The surface covered by this nanobody lay in the loops near the C-terminal end of a pentapeptide repeat-containing protein from Neosynechococcus sphagnicola. It mixed leucine side chains with acidic groups and stretches of exposed backbone. All structures and binding effects described here were inferred by computation, and none was observed in an experiment.

Target sequence: MLERYAAGERDFSRQQLSGINLSGANLRGAKLAISDLSAADLSYADLRGSDLSGANLNRAKLSQANLQGANLKTANFEGAVLRGANLSQTNLSWATLKAANLFEATLAGAILFETKLSMAVLPDGTCLD

Starting nanobody: QVQLVEYGGGSVQAGGYLRLSCVASGSTSSIDMYGWYRQAPGKERELVASIFRRGTTEYADSVKGRFTISRDNAKNTVYLQMNSLKPEDTAVYYCAAFSFGRRYKDYWGQGTQVTVSS

Numbering runs sequentially along each chain and follows no antibody scheme. Residues mentioned here with numbers of 105 or higher belong to the target, and all others to the nanobody. At the outset, CDR2 lay against the target's Thr106 to Ala108 and Pro123 to Gly125, while CDR3 covered Leu112 to Glu114, Leu117 and Leu122. Each variant was built on, and compared with, the best design so far, called the incumbent.

The first variant carried serine in place of Asp32 in CDR1 and leucine in place of Phe100 in CDR3. It was predicted to bind more tightly and became the incumbent. Asp32 had rested on the target's Leu122, whereas serine only grazed Leu122 and Leu128. Leu100 kept the phenylalanine's contacts with Leu112 and Leu117 but not with Leu122. Removing a charge from beside these leucines may have helped, although neither substitution was tested alone.

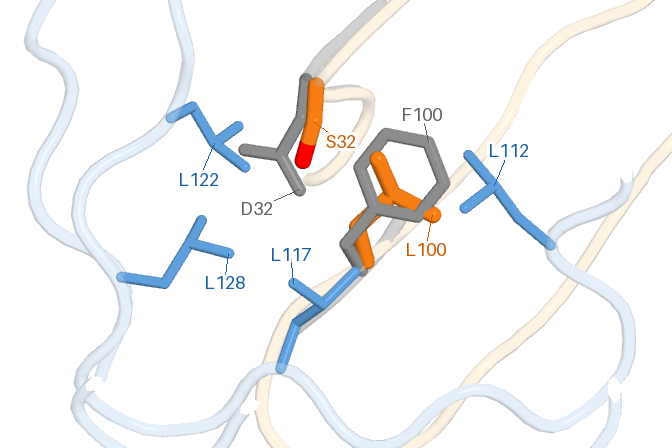
Ser32 and Leu100 near target Leu112, Leu117, Leu122 and Leu128, with old side chains in gray, new ones in orange and target residues in blue. Throughout, dashed lines are the polar contacts of just the one model drawn; the description keeps to bonds found in a majority of the models.

Proline in place of Gly101 was expected to reduce affinity sharply. This CDR3 glycine had only brushed the target's Leu117, Ser118, Leu128 and Asp129, yet the variant could not be docked with confidence. Proline restricts the backbone and lacks an amide hydrogen, either of which might have disturbed the loop.

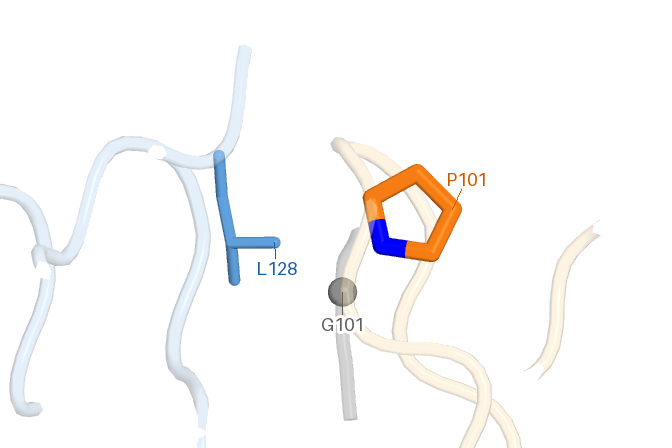
Proline in place of Gly101, beside target Leu128.

With valine in place of Tyr104 in CDR3, the design scored level with the incumbent and was not retained. Tyrosine had lain against the target's Leu112, Phe113 and Glu114, while valine touched Leu112 and Thr115. Nearby, Leu100 traded Leu112 for Leu122, and Gly101 gained a backbone-to-backbone hydrogen bond with Leu117. These gains and losses apparently cancelled.

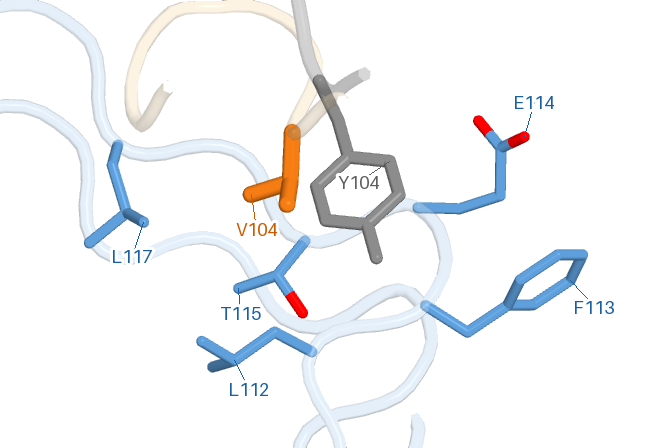
Valine in place of Tyr104, with target Leu112 to Thr115 and Leu117.

Leucine in place of Phe52 scored far below the incumbent. The CDR2 ring had bridged the target's Leu107, Pro123 and Asp124, and without it no reliable complex emerged. Aromatic faces pack well against proline, and a smaller, branched side chain probably could not supply the same flat surface.

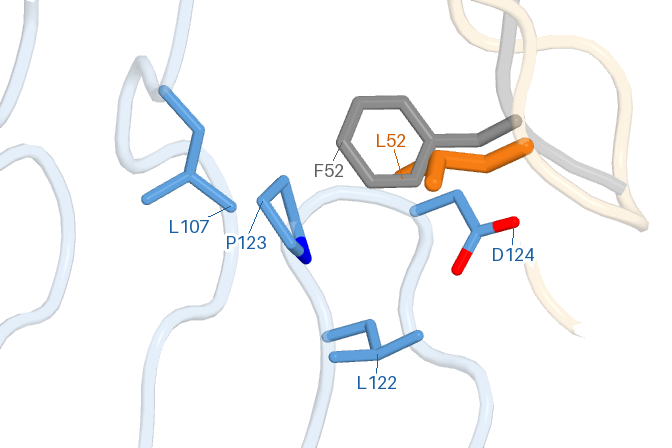
Leucine in place of Phe52, with target Leu107 and Leu122 to Asp124.

A variant with leucine in place of Tyr104 was predicted to bind much more weakly. No dependable pose was found to show what replaced the tyrosine's packing on Leu112 to Glu114. The contacts did not explain why valine had been tolerated and leucine was not.

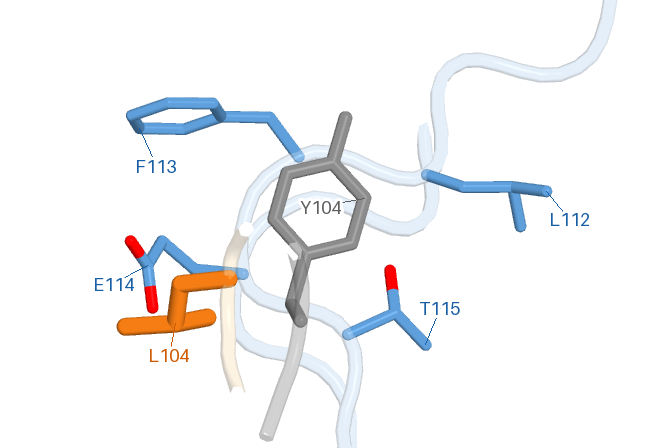
Leucine in place of Tyr104, laid onto the earlier design's pose by target Leu112 to Thr115.

Asparagines in place of both Arg53 and Arg54 in CDR2 were expected to reduce affinity greatly. Each arginine had hydrogen-bonded through its backbone to the target's Asp124, and Arg54 had also packed on that residue and bonded to the backbone of Gly125. The variant's position was uncertain. Losing positive charge beside an aspartate was a plausible cause, but the two substitutions could not be separated.

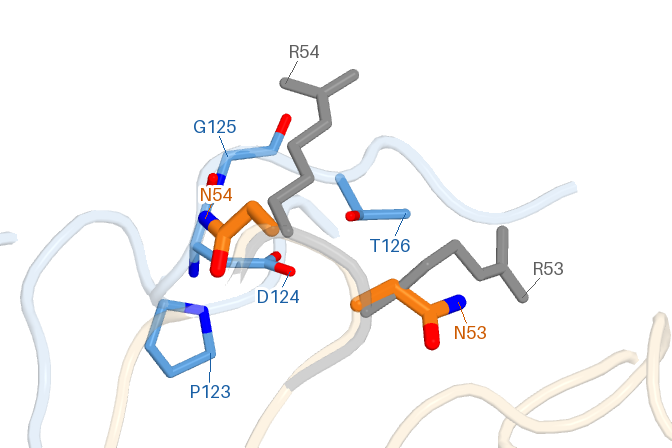
Asparagines at positions 53 and 54, laid onto the earlier design's pose by target Pro123 to Thr126.

Arginine in place of Phe52 left the design far below the incumbent in score, with no trustworthy pose. Although the acidic Asp124 lay close by, a flexible, charged side chain presumably suited Leu107 and Pro123 poorly. Like the leucine result, this suggested a need for the ring.

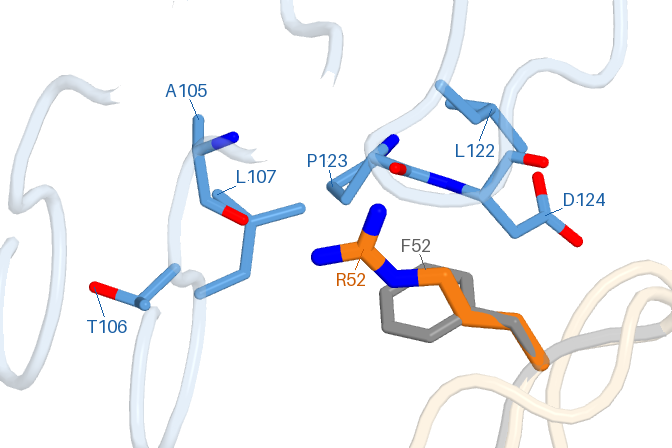
Arginine in place of Phe52, laid onto the earlier design's pose by target Ala105 to Leu107 and Leu122 to Asp124.

When serine stood in place of Arg54, much weaker binding was predicted. The complex could no longer be modelled confidently. Serine could in principle keep the backbone bond to Asp124, so the loss pointed to the arginine side chain, with its charge, its packing on Asp124 and its reach to Gly125.

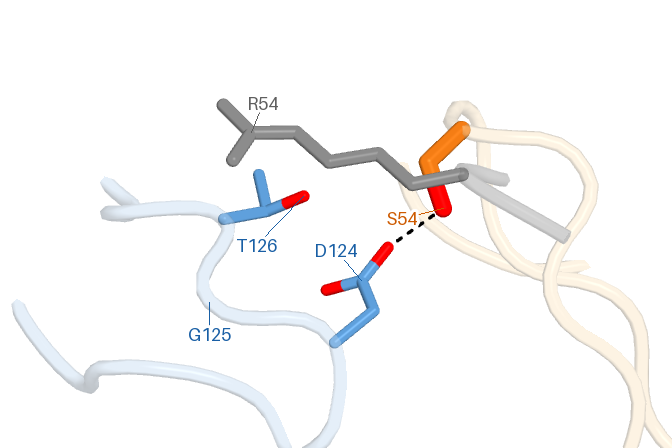
Serine in place of Arg54, with target Asp124 to Thr126.

Isoleucine in place of Arg102 was expected to leave affinity about unchanged, and the incumbent stayed. Both side chains made only glancing contact with the target's Ser118 and Asp129. At this stage, the charge on this CDR3 residue seemed to contribute little.

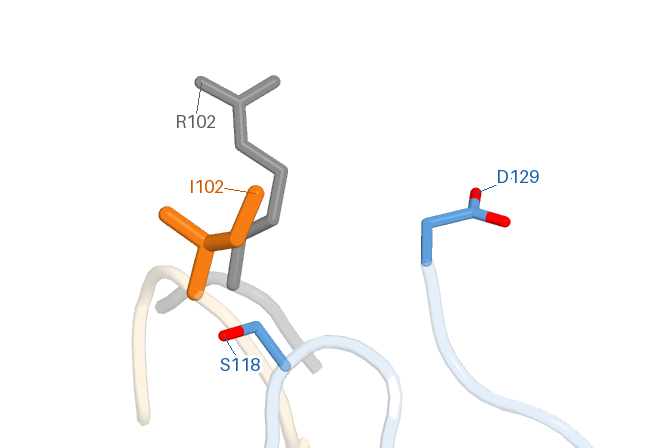
Isoleucine in place of Arg102, with target Ser118 and Asp129.

Tyrosine in place of Arg54, together with isoleucine in place of Tyr104, scored far below the incumbent. The pair altered the contacts at both Asp124 and Leu112 to Glu114, and yielded no credible pose. The result agreed with a need for Arg54 but could not isolate it.

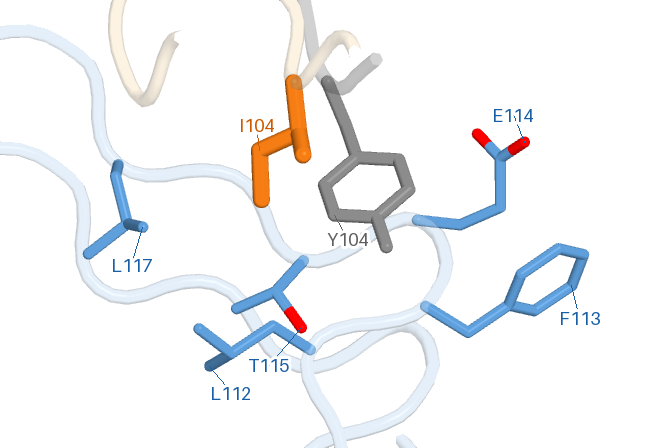
Isoleucine in place of Tyr104, with target Leu112 to Thr115 and Leu117.

Lysine in place of Arg53 was expected to enhance affinity, and it was carried forward in a new incumbent. Where arginine had made a backbone hydrogen bond to Asp124, lysine scarcely touched that residue. The positive charge was preserved, but the contacts did not account for the gain.

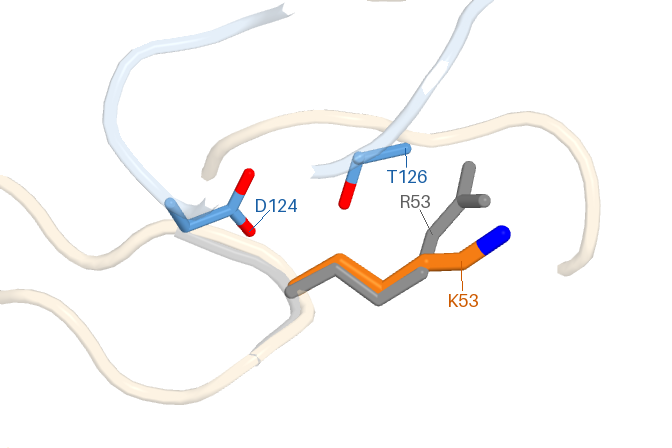
Lysine in place of Arg53, with target Asp124 and Thr126.

Glutamine in place of Glu58 in CDR2 was predicted to bind more weakly. Glutamate had packed along the target's Thr106, Leu107 and Ala108 and hydrogen-bonded to the backbone of the latter two. Glutamine kept those bonds and added another to the backbone of Ala105, but packed only on Thr106. A charged carboxylate is a stronger acceptor for backbone NH groups than a neutral amide, which, with the lost packing, may have outweighed the extra bond.

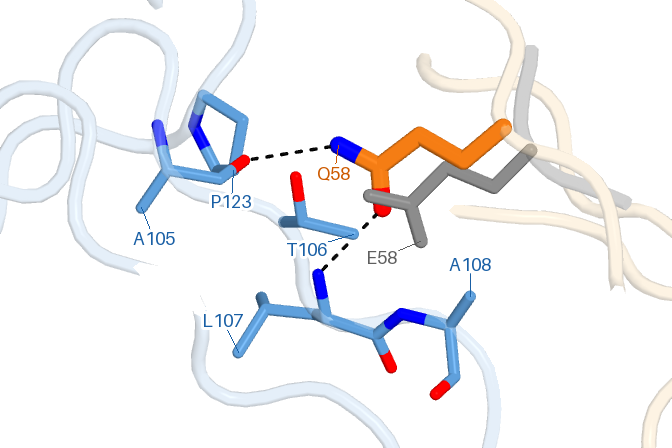
Glutamine in place of Glu58, with target Ala105 to Ala108 and Pro123.

The combination of arginine in place of Glu58 and phenylalanine in place of Tyr104 was expected to reduce affinity severely. Its placement on the target was unresolved. Arginine could not accept the bonds that glutamate had made with Leu107 and Ala108, though the missing tyrosine hydroxyl might also have mattered.

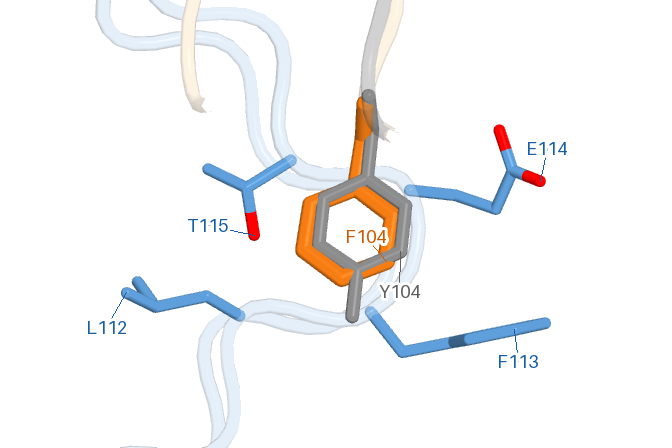
Phenylalanine in place of Tyr104, laid onto the earlier design's pose by target Leu112 to Thr115.

Isoleucine in place of Glu58 and tyrosine in place of Arg102 together scored far below the incumbent. No convincing complex was obtained. Isoleucine offered no polar group to the target's backbone, while tyrosine displaced an arginine that by now packed on Asp129. Either could have been responsible.

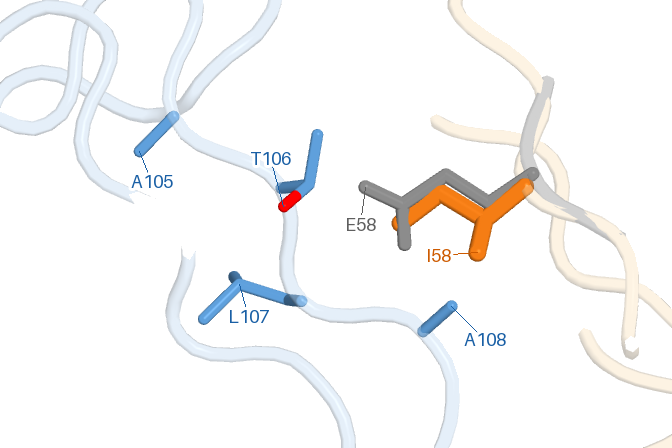
Isoleucine in place of Glu58, laid onto the earlier design's pose by target Ala105 to Ala108.

For asparagine in place of Gly101 with methionine in place of Tyr104, the prediction was far weaker binding. The glycine had lightly touched Leu117, Ser118 and Leu128, and the tyrosine had covered Leu112 to Glu114. With no reliable pose, a strained loop could not be distinguished from a poor fit of methionine.

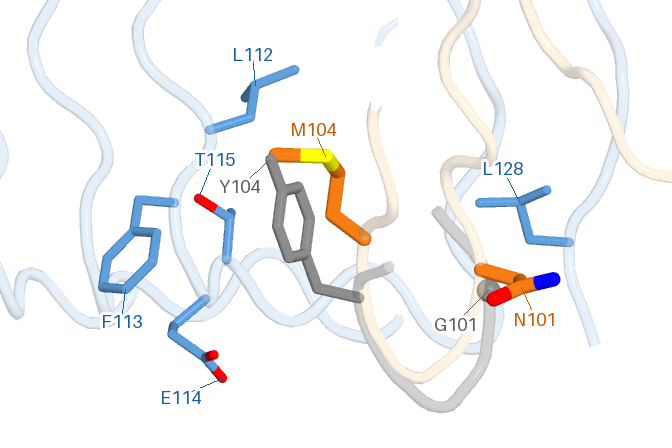
Asn101 and Met104, with target Leu112 to Thr115 and Leu128.

Arginine in place of Tyr104 scored above the incumbent and succeeded it. The tyrosine's packing gave way to hydrogen bonds with the backbone of the target's Leu112 and Thr115. Arg102 also gained hydrogen bonds from its backbone to Asp129, Leu100 moved from Leu112 to Leu122, and Phe52 lost contact with Leu107. A long donor side chain probably suited the exposed carbonyls here, although the resettling of CDR3 may have shared in the gain.

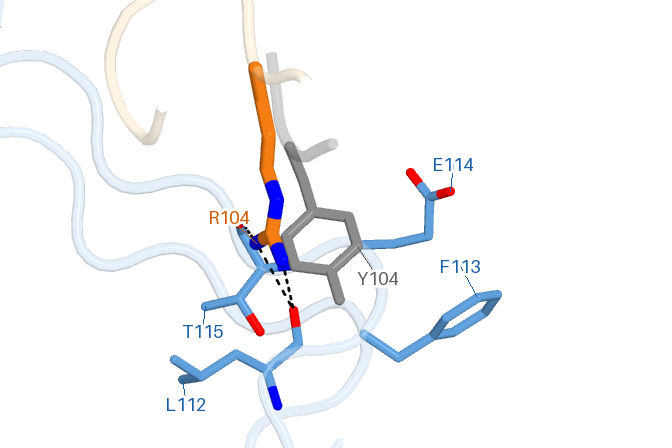
Arginine in place of Tyr104, with target Leu112 to Thr115.

Valine in place of Met33 in CDR1, paired with threonine in place of Glu58, was predicted to bind much more weakly. Methionine had only skimmed the target's Leu112, whereas glutamate had held Thr106 to Ala108. The variant had no well-defined pose. Threonine's short reach was a likely cause, but an effect of valine could not be excluded.

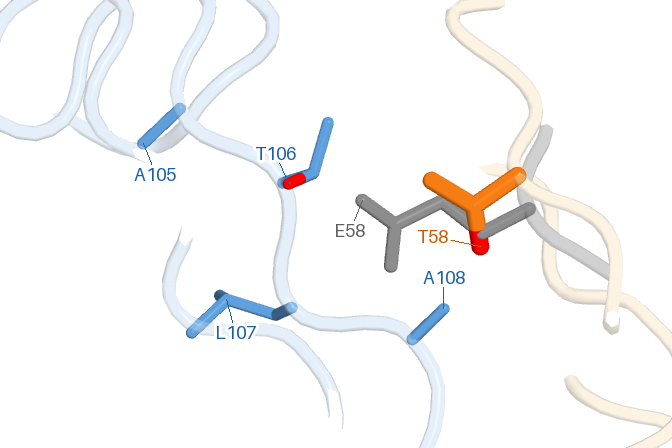
Threonine in place of Glu58, with target Ala105 to Ala108.

Serine in place of Glu58 was expected to reduce affinity by a wide margin. It retained a hydrogen bond to the backbone of Ala108 but lost the bond to Leu107 and the packing along that segment. Set beside the milder loss with glutamine, this implied that both length and charge mattered.

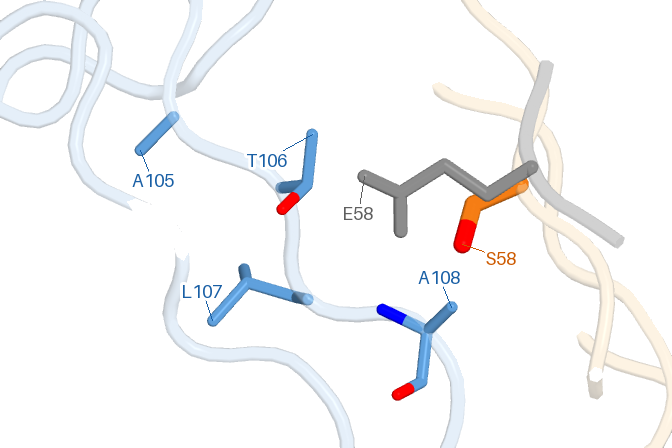
Serine in place of Glu58, with target Ala105 to Ala108.

The best design overall carried Ser32, Lys53, Leu100 and Arg104. It scored far above the starting nanobody, and its interface was predicted with confidence.

Final nanobody: QVQLVEYGGGSVQAGGYLRLSCVASGSTSSISMYGWYRQAPGKERELVASIFKRGTTEYADSVKGRFTISRDNAKNTVYLQMNSLKPEDTAVYYCAAFSLGRRRKDYWGQGTQVTVSS

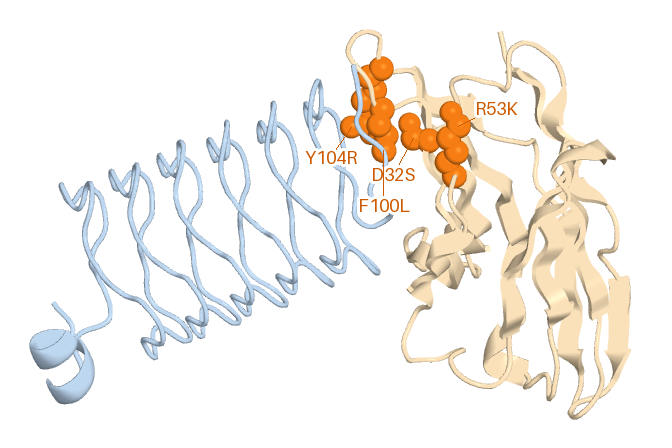
The whole final complex, with the target in pale blue, the nanobody in pale orange and side chains that differ from the start as orange spheres.

On this target, the predictions favored an interface anchored by CDR2: an aromatic ring at position 52 against the target's Pro123 and Asp124, arginine at 54 reaching Asp124 and Gly125, and glutamate at 58 bonding to the backbone of Leu107 and Ala108. Lysine was preferred to arginine at 53, and its backbone bonded to Asp124 in the final model. Thr56 and the framework's Leu47 added packing but were never varied.

In CDR3, the predictions favored arginine at 104 as a donor to the target's backbone, glycine at 101, and leucine at 100 against Leu117 and Leu122, the last tested only together with serine at 32. Position 102 accepted isoleucine while its contacts were marginal. They argued against replacing the ring at 52, shortening the side chain at 54 or 58, removing the charge at 58, and placing proline at 101 or leucine at 104.